A tyrosine near the start of a helix sat at the center of this site on the target, a DUF3168 domain-containing protein from Flavobacterium. An arginine followed it in the helix, and nearby strands offered two phenylalanines and an isoleucine. Against this surface lay a helical minibinder of 73 residues.

Target sequence: MLEVSDQLVEFLLGENVFTSVMDDRLSPVVSSVDEVYPFANYIVRDQAGQSKDGDMYSLTLLFYFEQNSYRKCAEFLDQMKPIVKENYDWLNSEIEFVESDQSFVGVINFNKI

Starting binder: SALLEYILRKFGDNPNVQDVAEYALDAVREGASRGELADIYRVLWKVLDYLAQSDPAYAEAAERVKAVWEALQ

The two are predicted to dock like this:
């Protein structure tokens, strides 16, 4: 769990595509700090009994963009998708509209085996 | 598409509507896939539906965009 989180963080902070937009504003989803848009969160979940070679992890990246930034969110998601696909087992991605802030969240769901 | 142009003309003063609808129109013109268009139309539908909660002028546009999203399924 902690090792997978550290590996994900190291991977993202090593990608110029990611850092050019997010800088180092990457934290676990339960981060309580006030973040400047855009920023990223991650979720790591352990999946019991999924692999004969070891544990499988379900991973989610959340990319938070302010209101009036749908295009920026969509373009960033498109840039990140091939990078995730090359290094992990990509499942799906989408953009959500968050009514409370009238903001946009890019989402990538993927696995590590 | 005529619907996206209508939305931009009538509701384009709202920055989120402008941003999503312009992106959708560009995607249509560039020949984006059915799945890509469905994703964009879903977001536009949700933006318009939210706005319709306080301004009923958005309600018809929200329903028309929803219908396009359903047709792309």

All the structures and binding outcomes here were predicted by a model, and none was measured.

At the start, the binder's second helix ran along the target's Asn68, Tyr70 and Arg71, while its third covered the target's Ile95, Phe97 and Phe104. Each round made replacements in the current lead, the best binder up to that point.

## Round 1: Tyr50 and Gln53

The binder received phenylalanine in place of Tyr50 and arginine in place of Gln53, both on its third helix. The tyrosine had rested against the target's Phe97, Glu99 and Gln102, while the glutamine only grazed Glu99.

Predicted binding was stronger, and this became the current lead. Phe50 kept the same neighbors, and Arg53 formed a salt bridge with the target's Glu99. That charge pair was a plausible cause, though this round alone could not separate the replacements.

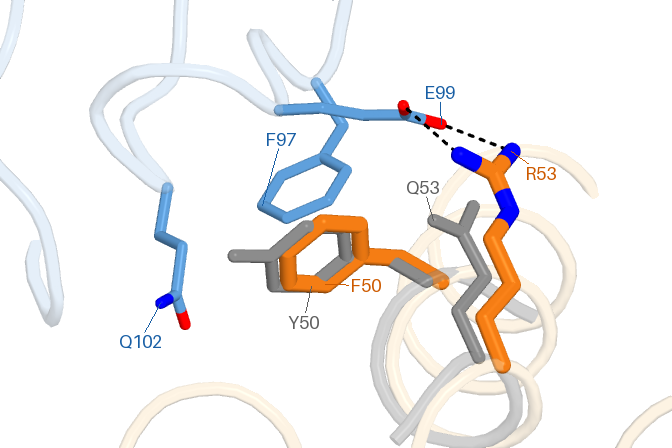
Phenylalanine in place of Tyr50 and arginine in place of Gln53, with old side chains gray, new ones orange, and the target's Phe97, Glu99 and Gln102 blue. These views use one predicted model apiece and draw its polar contacts as dashes; the text follows the consensus of the predictions, so the two can differ.

## Round 2: Tyr23

Lysine went in place of Tyr23, whose ring on the binder's second helix lay against the target's Tyr70, Arg71 and Ala74.

The variant came out far behind in the prediction. Lysine still reached Tyr70 and Arg71 but lost Ala74, and the binder's Asp19 lost its hold on the target's Ser69 backbone. A thin, positive side chain was probably a poor substitute for a broad ring beside an arginine.

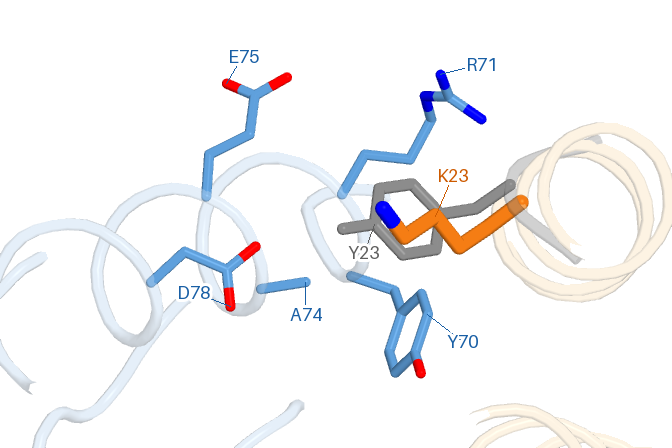
Lysine in place of Tyr23, near the target's Tyr70, Arg71 and Ala74.

## Round 3: Ile7 and Asp39

Next came valine in place of Ile7, on the binder's first helix, and asparagine in place of Asp39, on its third. Neither original residue had touched the target consistently.

The pair was predicted to stabilize the complex, and both were carried forward. Asn39 settled against the target's Glu94 and hydrogen bonded to the backbone of Ile95, a bond the binder's Arg42 gave up. Removing a negative charge beside Glu94 may have helped, although valine's share was unknown. The gain came despite the binder's Glu36 now lying near the target's similarly charged Asp78.

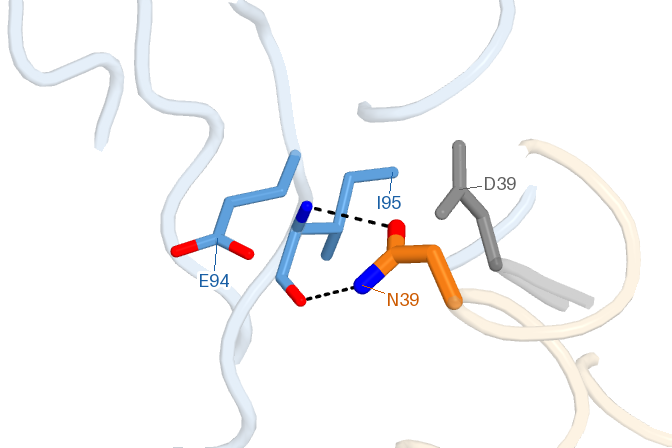
Asparagine in place of Asp39, beside the target's Glu94 and Ile95.

## Round 4: Pro15 and Asn16

The binder's second helix took valine in place of Pro15 and aspartate in place of Asn16. Proline had leaned on the target's Asn68; asparagine had bonded to the backbones of Asn68 and Gln102 and touched Phe104.

Predicted binding was about the same, so the current lead stayed. Val15 still met Asn68, but Asp16 lost the Gln102 bond, and the binder's Asp19 also lost backbone bonds. A new salt bridge from the binder's Glu22 to the target's Arg71 may have compensated.

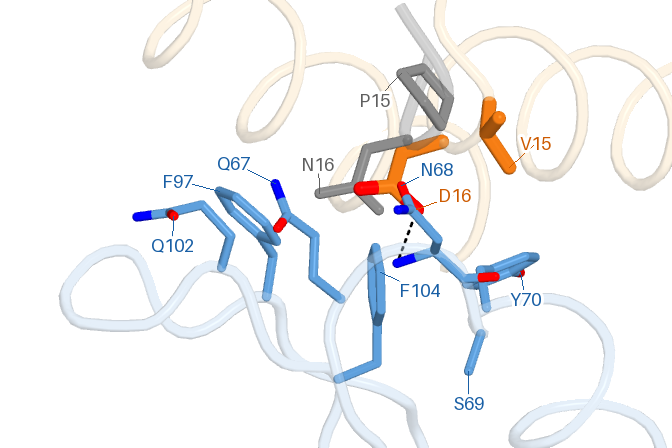
Valine in place of Pro15 and aspartate in place of Asn16, near the target's Asn68, Gln102 and Phe104.

## Round 5: Ala67

Glutamate was tried in place of Ala67, on the binder's fourth helix, where alanine had no lasting contact with the target.

The prediction hardly moved, and alanine was retained. Glutamate found no partner either, presumably being too far from the interface.

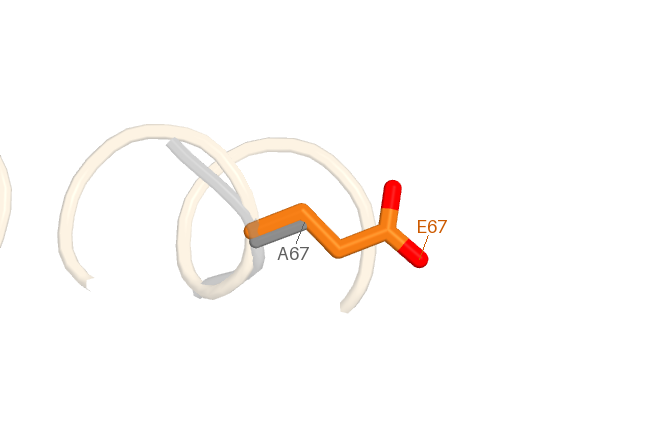
Glutamate in place of the binder's Ala67, with no target residue close enough to show.

## Round 6: Tyr23 and Asp26

This round put histidine in place of Tyr23 and glutamate in place of Asp26. In the current lead, the tyrosine added a hydrogen bond with the target's Asp78 to its ring contacts, and the aspartate paired with the target's Arg71.

By the model, this binder was less likely to bind. Glu26 preserved the salt bridge, but His23 engaged only the target's Tyr70, and several backbone bonds nearby disappeared. The smaller ring's shorter reach seemed the likelier cause, though neither replacement was tested alone.

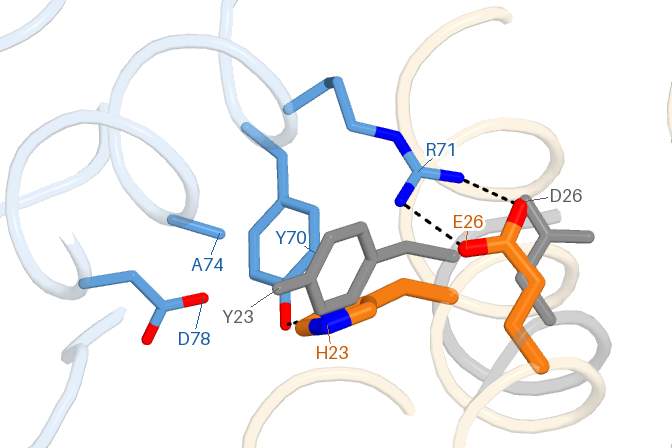
Histidine in place of Tyr23 and glutamate in place of Asp26, with the target's Tyr70, Arg71, Ala74 and Asp78.

## Round 7: Val20 and Tyr23

Tryptophan in place of Val20 came with isoleucine in place of Tyr23. The valine had nestled against the target's Tyr70 and Phe104, one turn from where the binder's tyrosine covered Tyr70, Arg71 and Ala74.

Predicted binding was far weaker. The model could not place the binder reliably, leaving no new contacts to interpret. Tryptophan may have overfilled a valine-sized space, while isoleucine removed a useful ring.

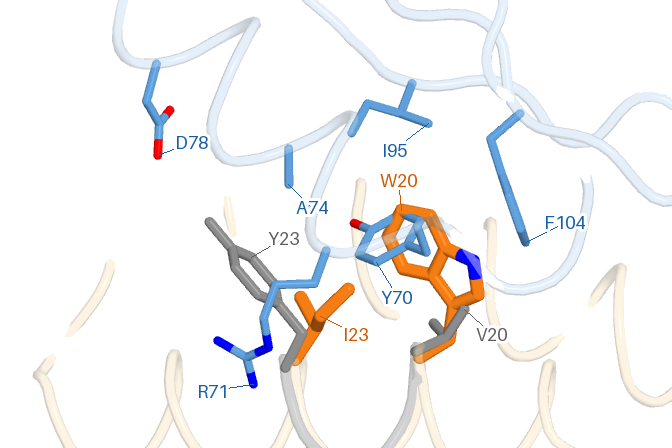
Tryptophan in place of Val20 and isoleucine in place of Tyr23, laid onto the earlier pose near the target's Tyr70, Arg71 and Phe104.

## Round 8: Pro15 and Asn39

The binder took leucine in place of Pro15, which touched the target's Asn68, and tryptophan in place of Asn39, which met the target's Glu94 and Ile95 backbone.

These replacements were predicted to destabilize the complex severely. Again, no trustworthy arrangement emerged. A bulky ring might not fit where the small amide had approached the strand, but leucine could also have contributed.

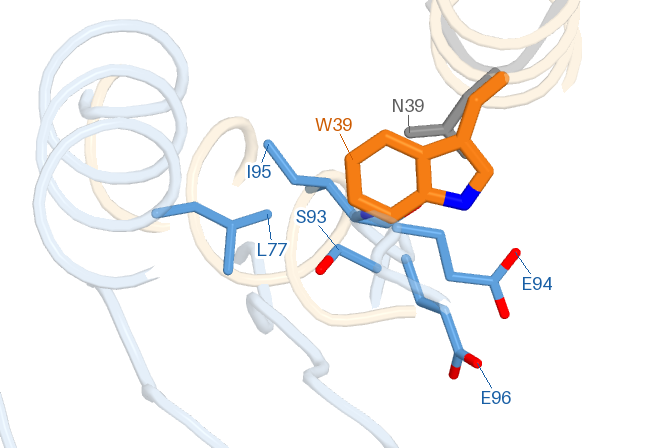
Tryptophan in place of Asn39, laid onto the earlier pose near the target's Leu77, Glu94 and Ile95.

## Round 9: Asn16 and Phe50

Glutamate went in place of Asn16, and tyrosine in place of Phe50. Asparagine had linked the target's Asn68 and Gln102 backbones, while phenylalanine lay on the target's Phe97, Glu99 and Gln102.

The variant came out roughly level in the prediction and was set aside. Glu16 kept the Asn68 bond and reached the target's Gln67, but lost the Gln102 bond. Tyr50 made its own hydrogen bond to Gln102, so the changes may have balanced.

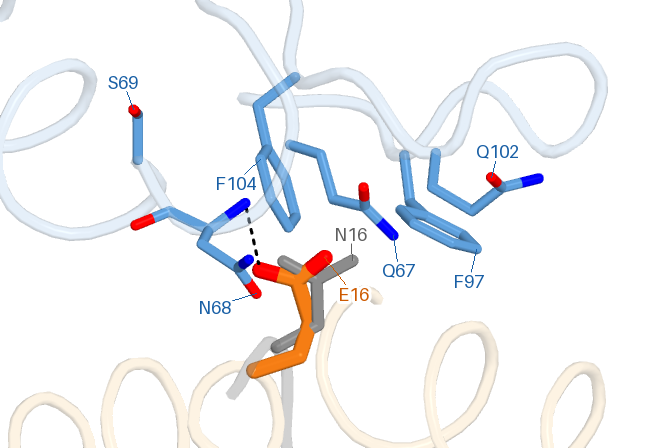
Glutamate in place of Asn16, among the target's Gln67, Asn68, Gln102 and Phe104.

## Round 10: Asn39 and Arg53

Arginine in place of Asn39 was paired with lysine in place of Arg53. The asparagine had bonded to the target's Ile95 backbone, and the original arginine to its Glu99.

The model rated this design far less likely to bind. Lys53 kept the salt bridge, and the binder's Arg42 gained one with the target's Glu96, yet Arg39 merely brushed the target's Tyr70, Ser93 and Glu94. Losing asparagine's close fit was a likely cause, though lysine could not be cleared.

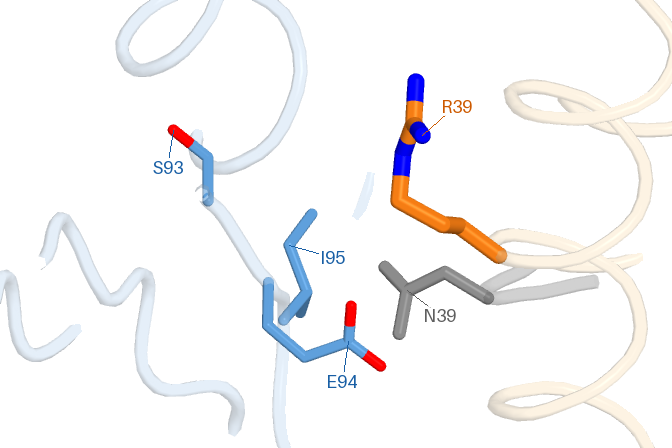
Arginine in place of Asn39, beside the target's Ser93, Glu94 and Ile95.

## Round 11: Phe50

Tyrosine in place of Phe50 was now tested alone, where the binder's ring met the target's Phe97, Glu99 and Gln102.

Predicted binding was essentially unchanged, and phenylalanine stayed. The hydroxyl added a hydrogen bond to Gln102, perhaps worth little more than a bond to water. With the two rings apparently interchangeable, the binder's Arg53 became the likelier source of the first round's gain.

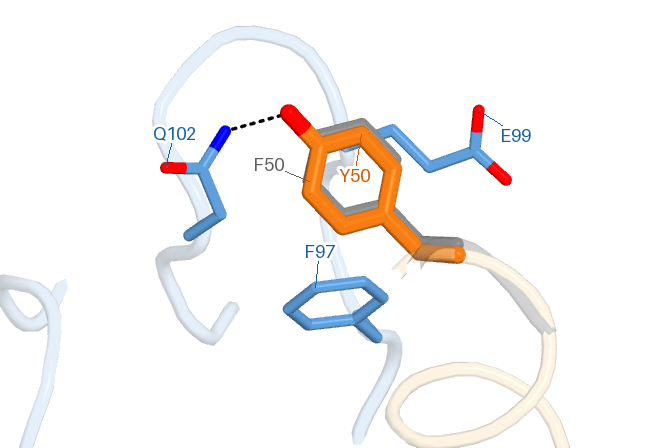
Tyrosine in place of Phe50, against the target's Phe97, Glu99 and Gln102.

## Round 12: Ala59

The binder's fourth helix received arginine in place of Ala59, which had made no regular contact with the target.

This design was about as likely to bind, by the model, and was not kept. Even the long arginine found no steady partner, probably explaining the indifference.

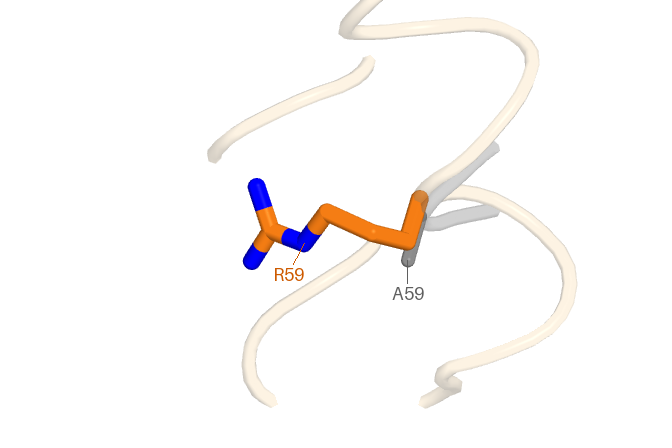
Arginine in place of Ala59, with no target residue near enough to draw.

## Round 13: Asp19 and Leu51

Proline went in place of Asp19, and phenylalanine in place of Leu51. Aspartate had hydrogen bonded to the backbones of the target's Tyr70 and Arg71, whereas leucine scarcely reached its Gln102.

The prediction showed little difference, leaving the current lead in place. Pro19 gave up those bonds and rested on the target's Asn68 and Tyr70, while Phe51 remained peripheral. Fresh contacts from the binder's Pro15 and Asn16 to the target's Gln67 may have offset the loss.

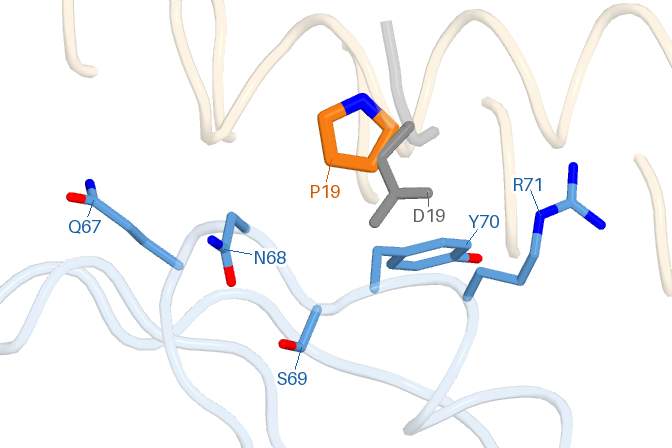
Proline in place of Asp19, near the target's Asn68, Tyr70 and Arg71.

## Round 14: Asn39 and Phe50

The replacements were isoleucine in place of Asn39 and glutamine in place of Phe50. The asparagine had contacted the target's Glu94 and Ile95, and the phenylalanine its Phe97, Glu99 and Gln102.

This pair came out behind in the prediction. Ile39 touched Ile95, but its side chain could not hydrogen bond to the backbone. Gln50 kept the same neighbors and bonded to Gln102, but lacked an aromatic face. Either loss could have mattered.

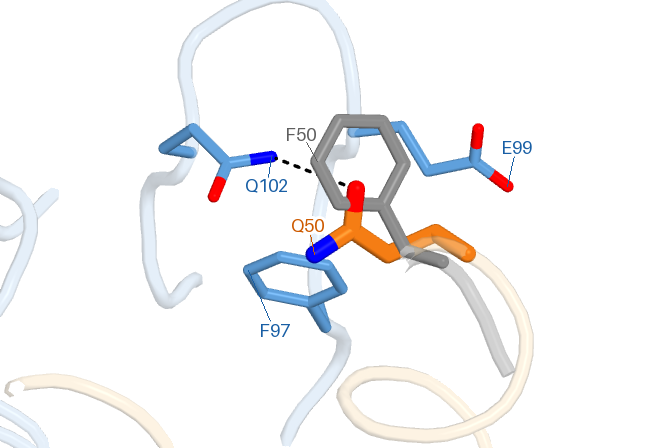
Glutamine in place of Phe50, with the target's Phe97, Glu99 and Gln102.

## Round 15: Pro15

Glycine was put in place of Pro15, which had rested on the target's Asn68 at the start of the binder's second helix.

Predicted binding was stronger, making this the current lead. Gly15 only skimmed Asn68, so the contacts did not explain the gain. A more flexible backbone may have let the end of the helix settle more comfortably.

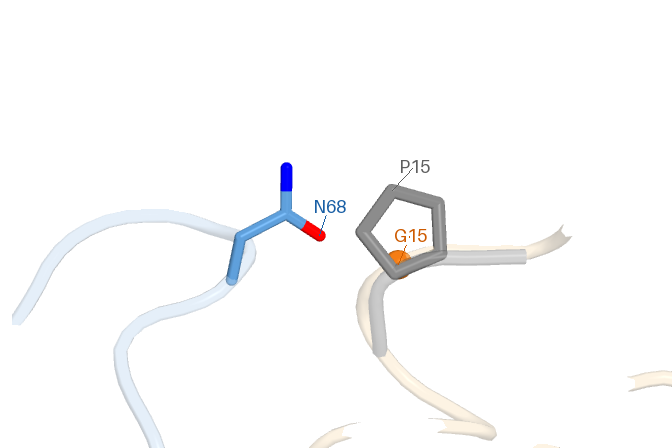
Glycine in place of Pro15, beside the target's Asn68.

## Round 16: Arg42 and Phe50

Asparagine in place of Arg42 accompanied tyrosine in place of Phe50. The arginine by now had no persistent target contact, while the phenylalanine still lay on the target's Phe97, Glu99 and Gln102.

The pair was predicted to leave the complex about as stable, and neither was adopted. Asn42 found no partner, and Tyr50's hydrogen bond to Gln102 again seemed to add little.

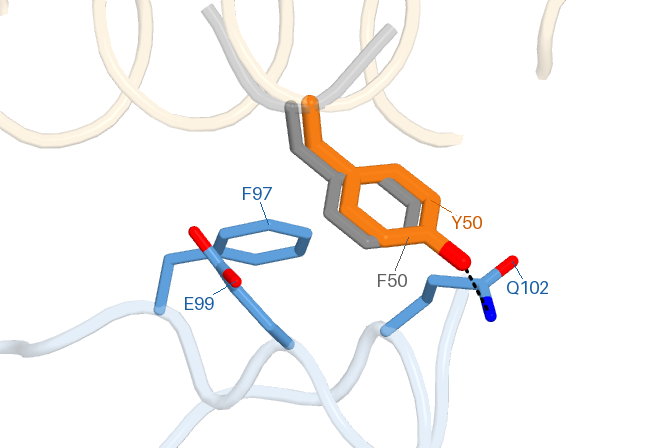
Tyrosine in place of Phe50, near the target's Phe97, Glu99 and Gln102.

## What this target wants

The best design came from round 15 and finished far ahead of the start in the prediction. It carried Val7, Gly15, Asn39, Phe50 and Arg53, and its interface was modelled with confidence.

Final binder: SALLEYVLRKFGDNGNVQDVAEYALDAVREGASRGELANIYRVLWKVLDFLARSDPAYAEAAERVKAVWEALQ

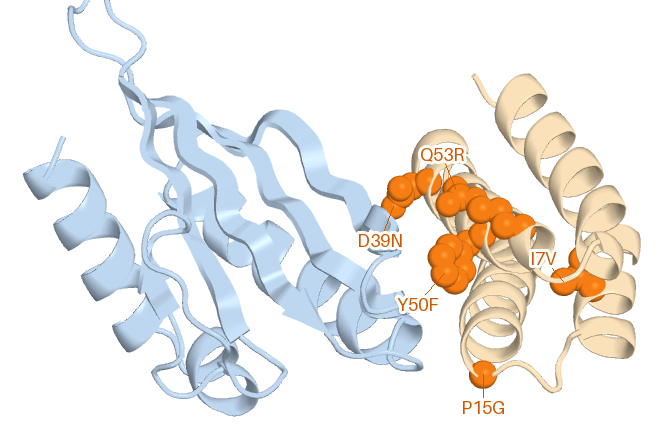
The final complex, with the target pale blue, the binder pale orange, and side chains that differ from the start as orange spheres.

The predictions favored a hydrophobic core, with the binder's Val20, Val43 and Val47 covering the target's Tyr70, Ile95, Phe97 and Phe104. Aromatic rings flanked it: tyrosine at binder position 23, and either phenylalanine or tyrosine at 50.

Around that core, they favored asparagine at binder position 39 to meet the target's Ile95 backbone, arginine at 53 opposite the target's Glu99, and glycine at 15. The binder's Asp26 paired with the target's Arg71. Its Asn16 and Asp19 held the target's backbone, although both tolerated replacement in the combinations tried.

The choices to avoid, by the model, were giving up the binder's Tyr23 and, less certainly because they came in pairs, bulk at position 20, large or hydrophobic side chains at 39, and loss of the ring at 50. Charges added to the binder's fourth helix brought no predicted benefit.